# Redesigning a minibinder for a Bacteroidota prolyl isomerase

The target was a peptidyl-prolyl cis-trans isomerase from Bacteroidota, possibly a single domain of it.

Target sequence: MKRIFLFSILLLMGCMQQAPSHPPVGGFLGEKEMADSKNRTKNLNLMERQQIQEWIKMQDEKFYPMNMNYWVNDSELQNNSRKANGEMISYQYDIYDFDKVKLYETPKENINVSFGHFEELKPVEDALRHMNKNQEVTLLIPSALGFGTYGDQDKIPNDMPLIIKLKVL

Starting binder sequence: MTSEEVRKLFAALESRGYVVTFNAYGYQLVLNEDYRDVYEKLSPEERELFKRFFKEFFGFDDLFKNA

Structure prediction before any mutation:
């Protein structure tokens, strides 16, 4: 279904599309564009990091940094053993903004999927590899590790950091 | 990082199933494999380029400290 749908869209888009919503895979920036990209992206991420850290300080709940540059409300998660590719997992999560507003009514869910064989936000997958069955955690995810500059083309706008309440089933 | 170093990194990532793209706002991560698994397939030089890319373009220190 998805590949057939994509094939049909590509044929139609080839006739009607004037510009892609994102650059081609493997494209390169010129030197001036690279310098501008470094300044914009680095400054955005540093400001966002400061805002998340200030938000954490206002919470009764404690959050701890993970090596992949997100935060979790479990001080031991980084120290848990990491699940390998091929291991199975079932999980669900809800997504919130930093005003704690739930963005989608139905949680995202994957049942009996195998590490290395499903698509997911990188902090979500990283956390799952350290989580035990029935464990629940809250992730604070910088926008660059979430849906980035494009958002999800729905309720998650450009450059939005995420709160994710994640549960292993 | 130089443009040549970025090109070398992108080639290495693309060949291993990890792709980085860009738009008017800058580079964006395109993820179809786990970061750690892609990182672990890279050579030592490529791993250094990978870490410098995230530090210089995203401000992420020590992305794979315990990888």

All structures and binding effects described here were predicted by computation, and none was measured.

## Round 1: p.Phe22Lys

For predicted binding, p.Phe22Lys was inconsequential. The starting design had no reliable placement on the target, so there were no old contacts to compare. The new lysine, in the binder's first strand, lay against target Leu29 without evident benefit. The starting design remained the parent, the best design so far and the base for the next swap.

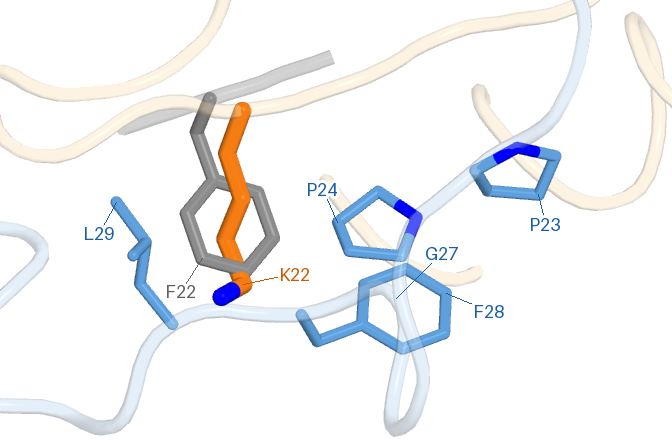
The p.Phe22Lys swap, with the old side chain in gray, the new one in orange, and target residues including Phe28 and Leu29 in blue. The close-ups each come from a single predicted structure, whose polar contacts are dashed; some don't hold up in repeat predictions, and the text doesn't count them.

## Round 2: p.Ser3Asn/p.Phe22Tyr

The modelled interface with p.Ser3Asn/p.Phe22Tyr was better than the parent's, and a defined pose emerged. Asn3, in the binder's first helix, hydrogen-bonded to target Glu31 and Lys38 and touched Met34. Binder Tyr22 rested on target Leu29 and Met34, nonpolar side chains well suited to an aromatic ring. Either swap could have been responsible, and both were carried forward.

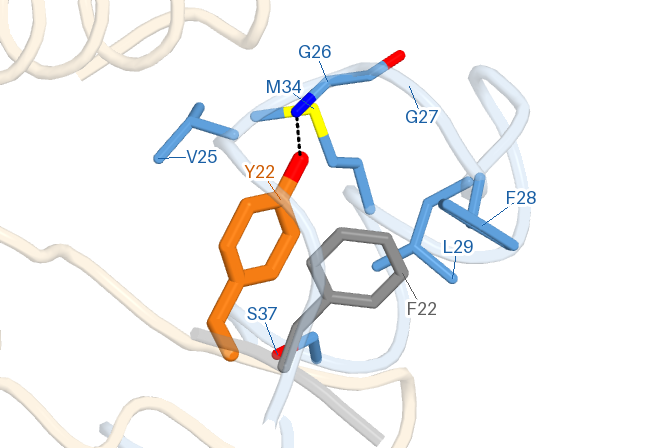
The p.Phe22Tyr swap beside target Leu29, Met34 and Ser37.

## Round 3: p.Phe60Asp

The p.Phe60Asp swap was strongly unfavorable for predicted binding. In the parent, Phe60 reached from a loop to target Met68 and Leu145, whereas the aspartate variant had no convincing pose. A carboxylate is costly to strip of water, and this greasy patch probably offered nothing in return.

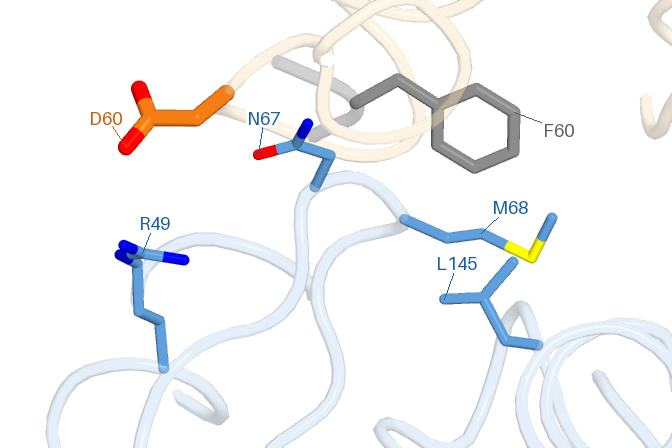
The p.Phe60Asp variant laid onto the parent's pose, with target Arg49, Asn67, Met68 and Leu145.

## Round 4: p.Tyr35Gln/p.Asp61Tyr

With p.Tyr35Gln/p.Asp61Tyr, the complex was expected to be far less stable. Tyr35, in the binder's second helix, had leaned on target Met68 and Lys122, while binder loop residue Asp61 paired its backbone with that of target Asn67. The variant could not be placed reliably. Losing the ring at 35, adding one at 61, or both could have done the damage.

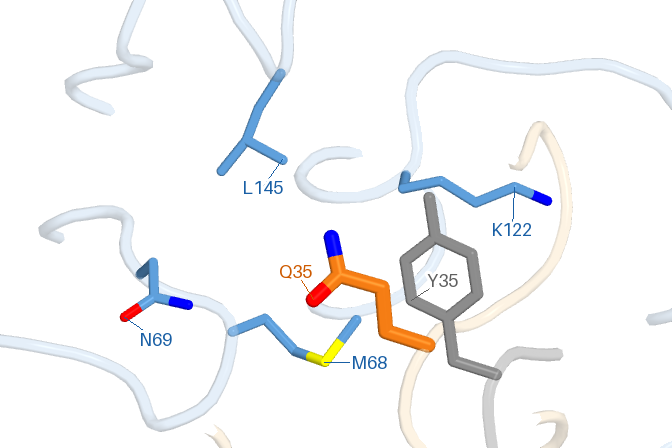
The p.Tyr35Gln swap near target Met68, Asn69, Lys122 and Leu145.

## Round 5: p.Tyr25Trp

The computed effect of p.Tyr25Trp was to destabilize the complex. Binder loop residue Tyr25 had sat against target Thr149, with its backbone hydrogen-bonded to target Arg40. Tryptophan left the pose uncertain, perhaps because the larger indole fitted this loop poorly.

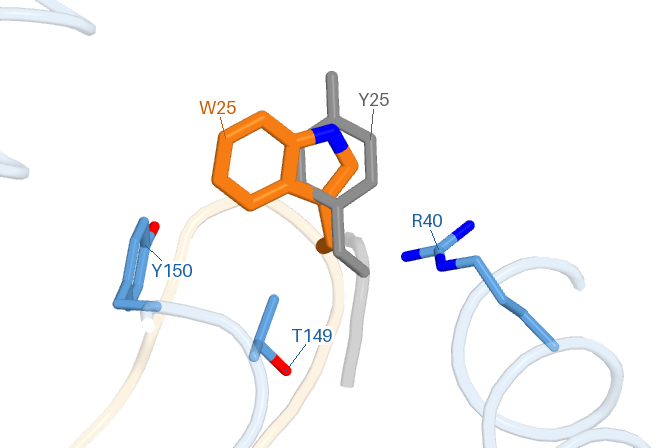
The p.Tyr25Trp swap with target Arg40, Thr149 and Tyr150.

## Round 6: p.Tyr27Ser

For predicted binding, p.Tyr27Ser was very harmful. Tyr27, in the binder's second strand, had covered target Lys38 and Thr41, and with serine no dependable pose remained. The lysine's aliphatic stem and the threonine's methyl offer nonpolar surface, which a small polar side chain probably could not use.

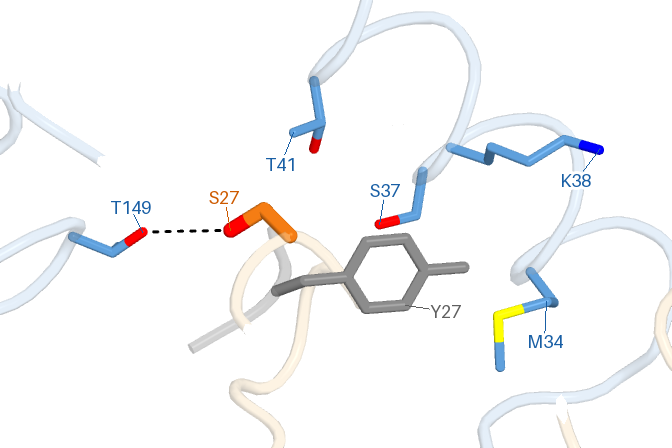
The p.Tyr27Ser swap near target Ser37, Lys38 and Thr41.

## Round 7: p.Arg7Glu/p.Tyr22Lys

The predicted interface with p.Arg7Glu/p.Tyr22Lys was far worse than the parent's. Arg7, in the binder's first helix, had formed a salt bridge with target Glu31, hydrogen-bonded to the Leu29 backbone and, like binder Tyr22, touched Met34. The variant lost its defined pose. Repulsion between the new glutamate and target Glu31 was a plausible cause, but could not be separated from the loss of the tyrosine ring.

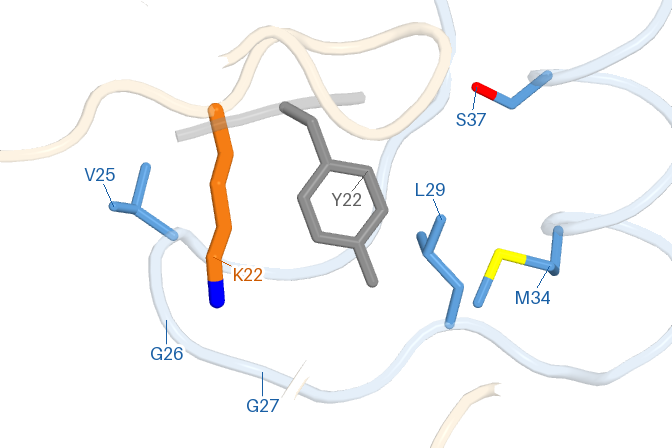
The p.Tyr22Lys swap beside target Leu29, Met34 and Ser37.

## Round 8: p.Tyr27Val

The p.Tyr27Val swap was favorable for predicted binding and entered the parent. Tyrosine had lain against target Lys38 and Thr41, while valine kept the Lys38 contact and hydrogen-bonded to Thr41 through its backbone. Taken with the serine result, this suggested that the position needed nonpolar bulk but no ring. Valine's branched side chain also suits a strand.

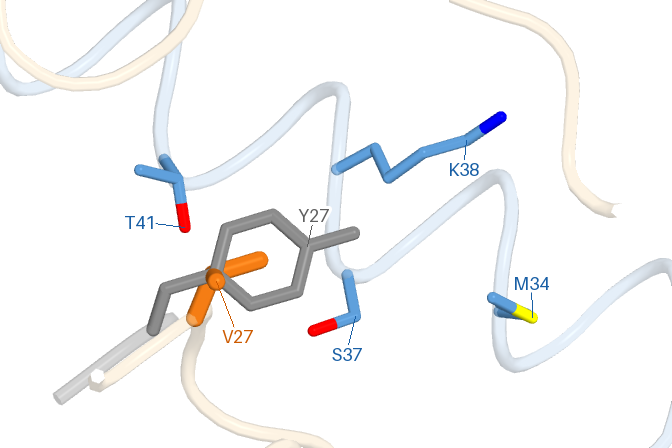
The p.Tyr27Val swap with target Met34, Ser37, Lys38 and Thr41.

## Round 9: p.Phe57Asp

Once the binder acquired p.Phe57Asp, the modelled complex was less stable. Phe57, in the binder's third helix, had spread across target Lys38, Thr41 and Lys42. Aspartate reached only Lys38, forming a salt bridge, and binder Glu56 lost its own bridge to target Lys42. The new charge pair apparently could not replace the ring's broad contact, even though binder Phe58 and Phe60 picked up contacts nearby.

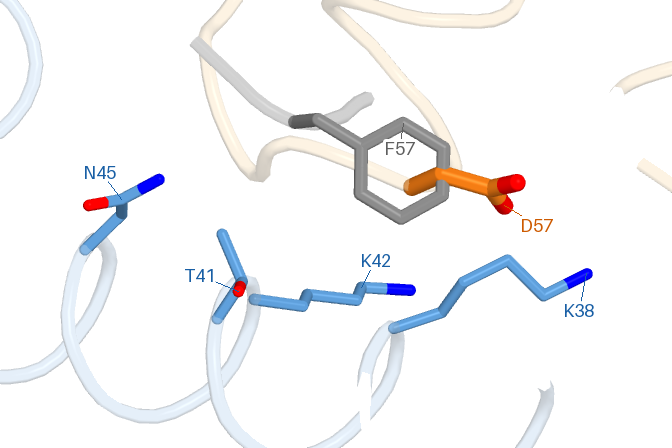
The p.Phe57Asp swap with target Lys38, Thr41, Lys42 and Asn45.

## Round 10: p.Arg36Lys

In the prediction, p.Arg36Lys left the complex about as stable as before, and the parent kept its arginine. Arg36, in the binder's second helix, had bridged to target Asp126 while pressing against the like-charged target Arg82. Lysine stayed near Arg82 but gave up both the bridge and the packing, so together they seemed to contribute little.

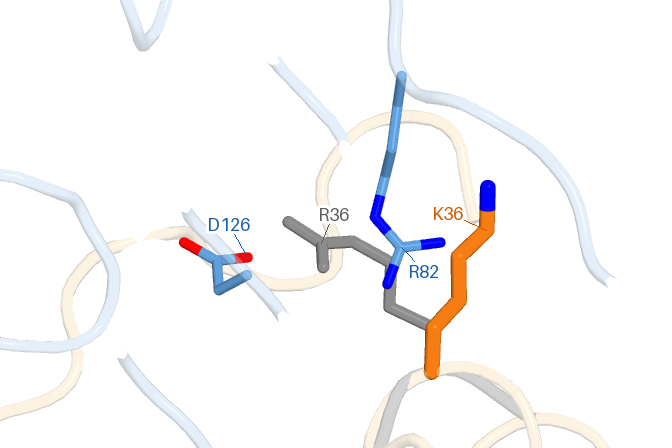
The p.Arg36Lys swap with target Arg82 and Asp126.

## Round 11: p.Leu31Tyr

For predicted binding, p.Leu31Tyr was harmful. This binder loop residue traded a backbone hydrogen bond to target Lys122 for a hydrogen bond to target Glu119, possibly because the larger side chain shifted the loop. Binder Arg36 also lost its bridge to target Asp126, though round 10 argued against that as the main cause.

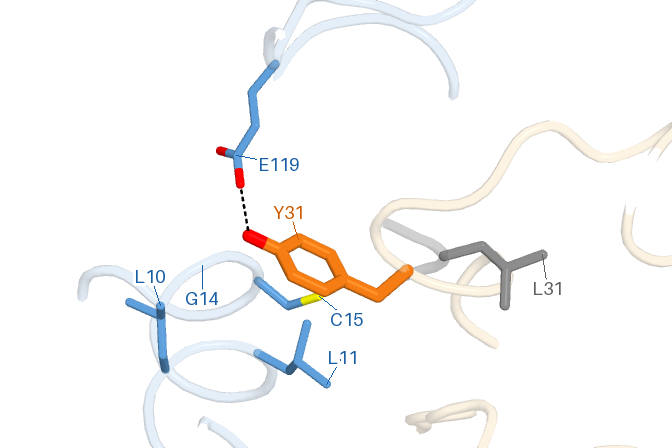
The p.Leu31Tyr swap with target Leu10, Leu11, Cys15 and Glu119.

## Round 12: p.Tyr22Asn/p.Phe60Met

The computed interface with p.Tyr22Asn/p.Phe60Met was worse than the parent's. Binder Tyr22 by then touched target Leu29, Met34, Ser37 and Lys38 and hydrogen-bonded to the Met34 backbone, whereas asparagine kept only the packing against Met34. Binder Met60 retained the phenylalanine's partners and added target Asn69. Elsewhere, binder Asp34 lost its salt bridge to target Arg129, and binder Asp61 its backbone bond to target Asn67. The shrunken contact at 22 was a reasonable suspect, but neither swap was tested alone.

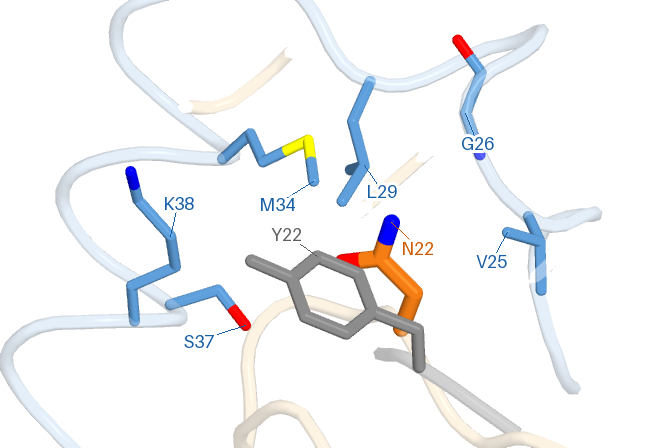
The p.Tyr22Asn swap near target Leu29, Met34, Ser37 and Lys38.

## Round 13: p.Leu63Ala

The p.Leu63Ala swap was highly unfavorable for modelled binding. Leu63, in the loop near the binder's C terminus, had nestled against target Asn67 and Met68. Trimming it left no trustworthy pose, presumably because alanine was too short to cover the methionine alongside binder Tyr35 and Phe60.

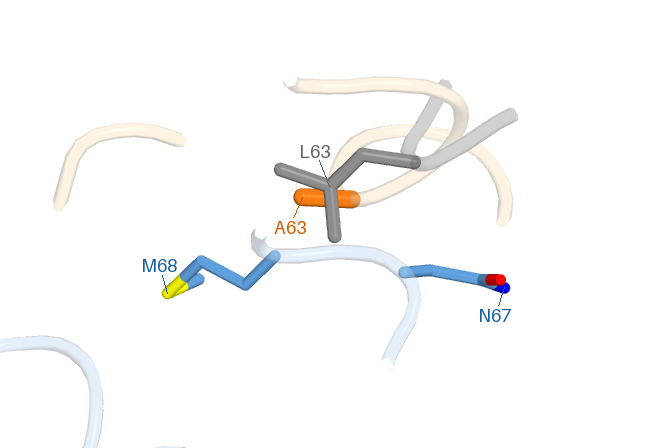
The p.Leu63Ala swap beside target Asn67 and Met68.

## Round 14: p.Tyr22Glu/p.Asp61Asn

With p.Tyr22Glu/p.Asp61Asn, the complex was expected to be less stable. Binder Glu22 still touched target Leu29 and Met34 but lost Ser37, Lys38 and the bond to the Met34 backbone. Its neighbor Asn23 no longer hydrogen-bonded to target Tyr150. Binder Asn61 kept the backbone pairing with target Asn67 and added a hydrogen bond there. The visible losses thus clustered around 22, although removing the charge at 61 might also have mattered.

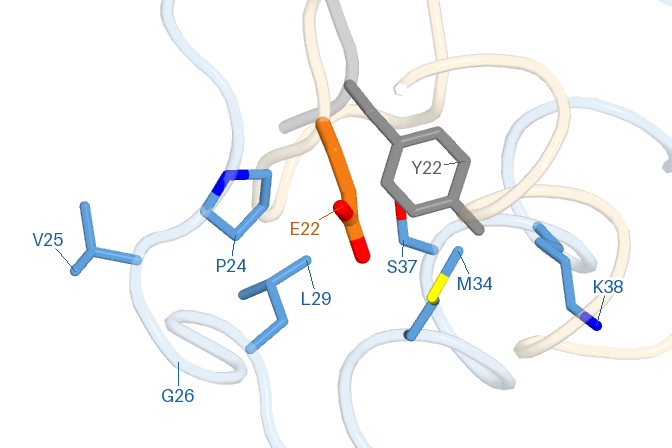
The p.Tyr22Glu swap near target Leu29, Met34, Ser37 and Lys38.

## Round 15: p.Asp34Asn

The predicted outcome of p.Asp34Asn was a destabilized complex. Binder loop residue Asp34 had formed salt bridges with target Arg82 and Arg129, despite lying close to target Glu125. Asparagine instead hydrogen-bonded to Arg82 and Glu125. Since the shape hardly changed, attraction to the arginines probably outweighed repulsion from the glutamate.

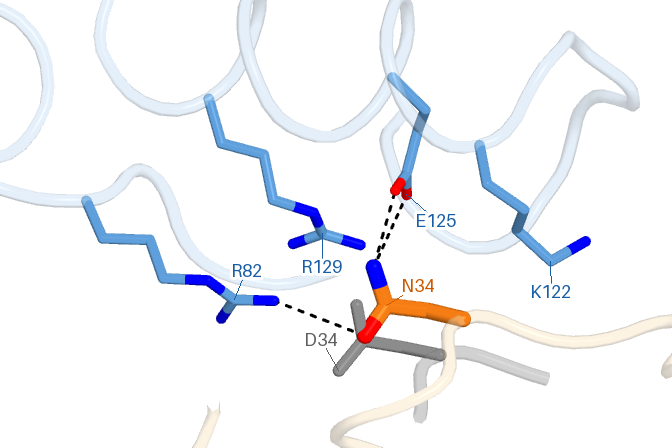
The p.Asp34Asn swap with target Arg82, Lys122, Glu125 and Arg129.

## Round 16: p.Gly59Leu

For predicted binding, p.Gly59Leu was greatly beneficial, and the variant became the parent. The binder's loop glycine had only grazed target Asn67 and Asn69, whereas leucine settled against target Asn45, Leu46, Arg49 and Asn69, apparently filling unused space. Other contacts shifted too: binder Phe10 reached target Met34, binder Phe58 replaced Phe57 on target Thr41, and binder Tyr22 exchanged target Leu29 for Glu33.

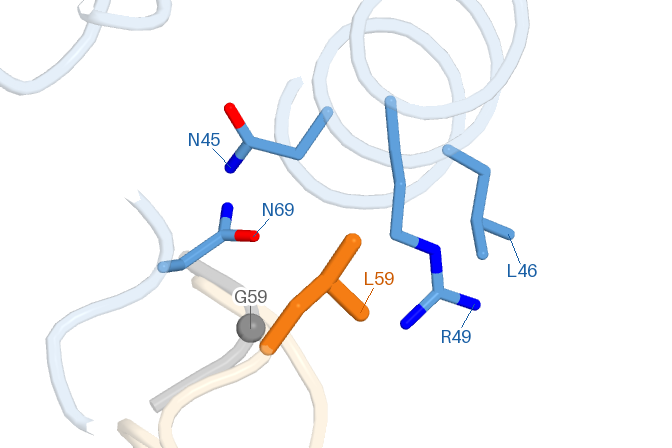
The p.Gly59Leu swap with target Asn45, Leu46, Arg49 and Asn69.

## Round 17: p.Asp34Tyr/p.Glu56Gln

The modelled interface with p.Asp34Tyr/p.Glu56Gln was far worse than the parent's. Binder Asp34 had bridged to target Arg82 and Arg129, and Glu56, in the binder's third helix, to target Lys42. With both charges gone, no credible pose was found. That agreed with round 15, although the tyrosine's bulk and the change at 56 could each have contributed.

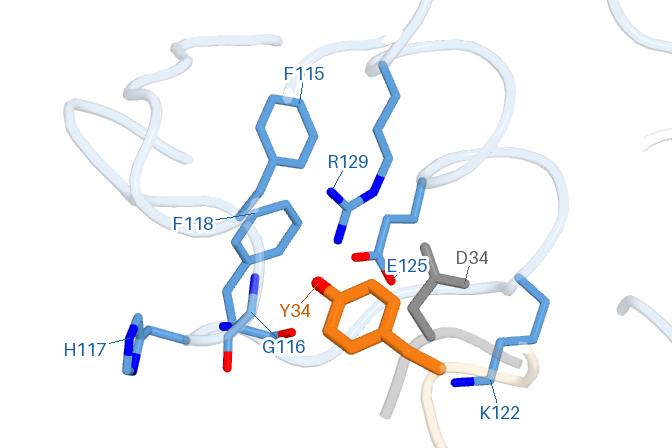
The p.Asp34Tyr swap, with the variant laid onto the parent's pose, near target Phe118, Lys122, Glu125 and Arg129.

## Round 18: p.Leu59Gln

The p.Leu59Gln swap was unfavorable for predicted binding. Glutamine touched the same target residues as leucine, namely Asn45, Leu46, Arg49 and Asn69, so the contacts alone did not explain the decline. Possibly its amide was partly buried without a hydrogen-bonding partner.

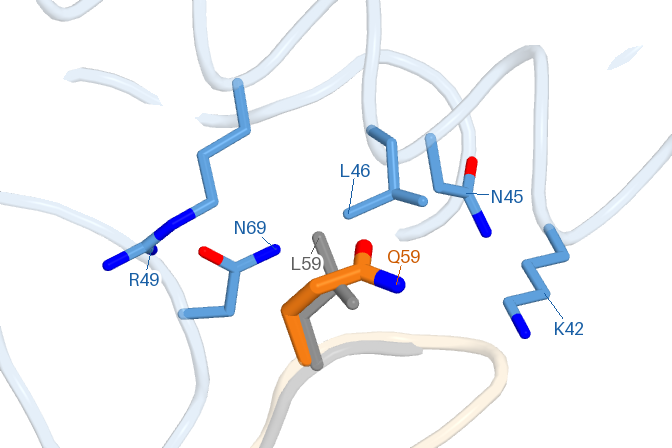
The p.Leu59Gln swap with target Asn45, Leu46, Arg49 and Asn69.

## The best design and what the target wants

The best design was that of round 16, carrying p.Ser3Asn/p.Phe22Tyr/p.Tyr27Val/p.Gly59Leu. Its interface was confidently modelled, and its predicted binding was far better than the starting design's.

Final binder sequence: MTNEEVRKLFAALESRGYVVTYNAYGVQLVLNEDYRDVYEKLSPEERELFKRFFKEFFLFDDLFKNA

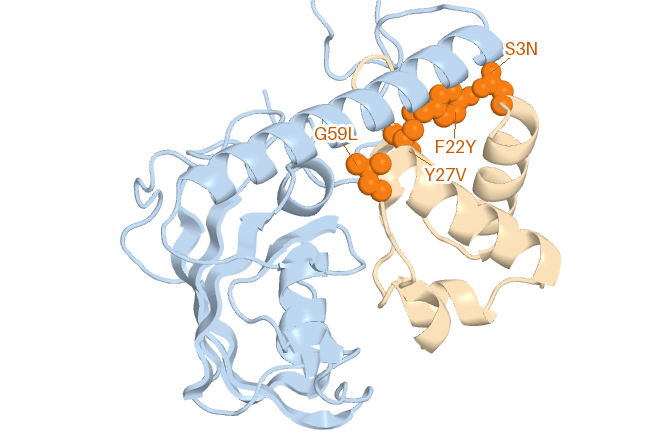
The whole final complex, with the target in pale blue, the binder in pale orange, and side chains that differ from the start as orange spheres.

The predictions favored nonpolar cover along the target's helical stretch from Met34 to Arg49. On the binder, that meant a compact valine at 27, a phenylalanine ring at 57 and especially a leucine at 59. They also favored large hydrophobic side chains around target Met68, supplied by binder Phe60 and Leu63 and perhaps Tyr35. Binder Asn3 and Tyr22 helped as a pair near target Glu31 and Met34, though their separate contributions remained unknown.

Among the binder's charges, the clearest preference was for an acid at 34, facing target Arg82 and Arg129. Binder Arg7 and Glu56 also formed salt bridges but were never changed alone, while position 36 accepted either arginine or lysine.

The predictions argued against small or polar replacements at the binder's packing positions, even when a salt bridge resulted, and against neutralizing its Asp34 or enlarging its loop residues Tyr25 and Leu31.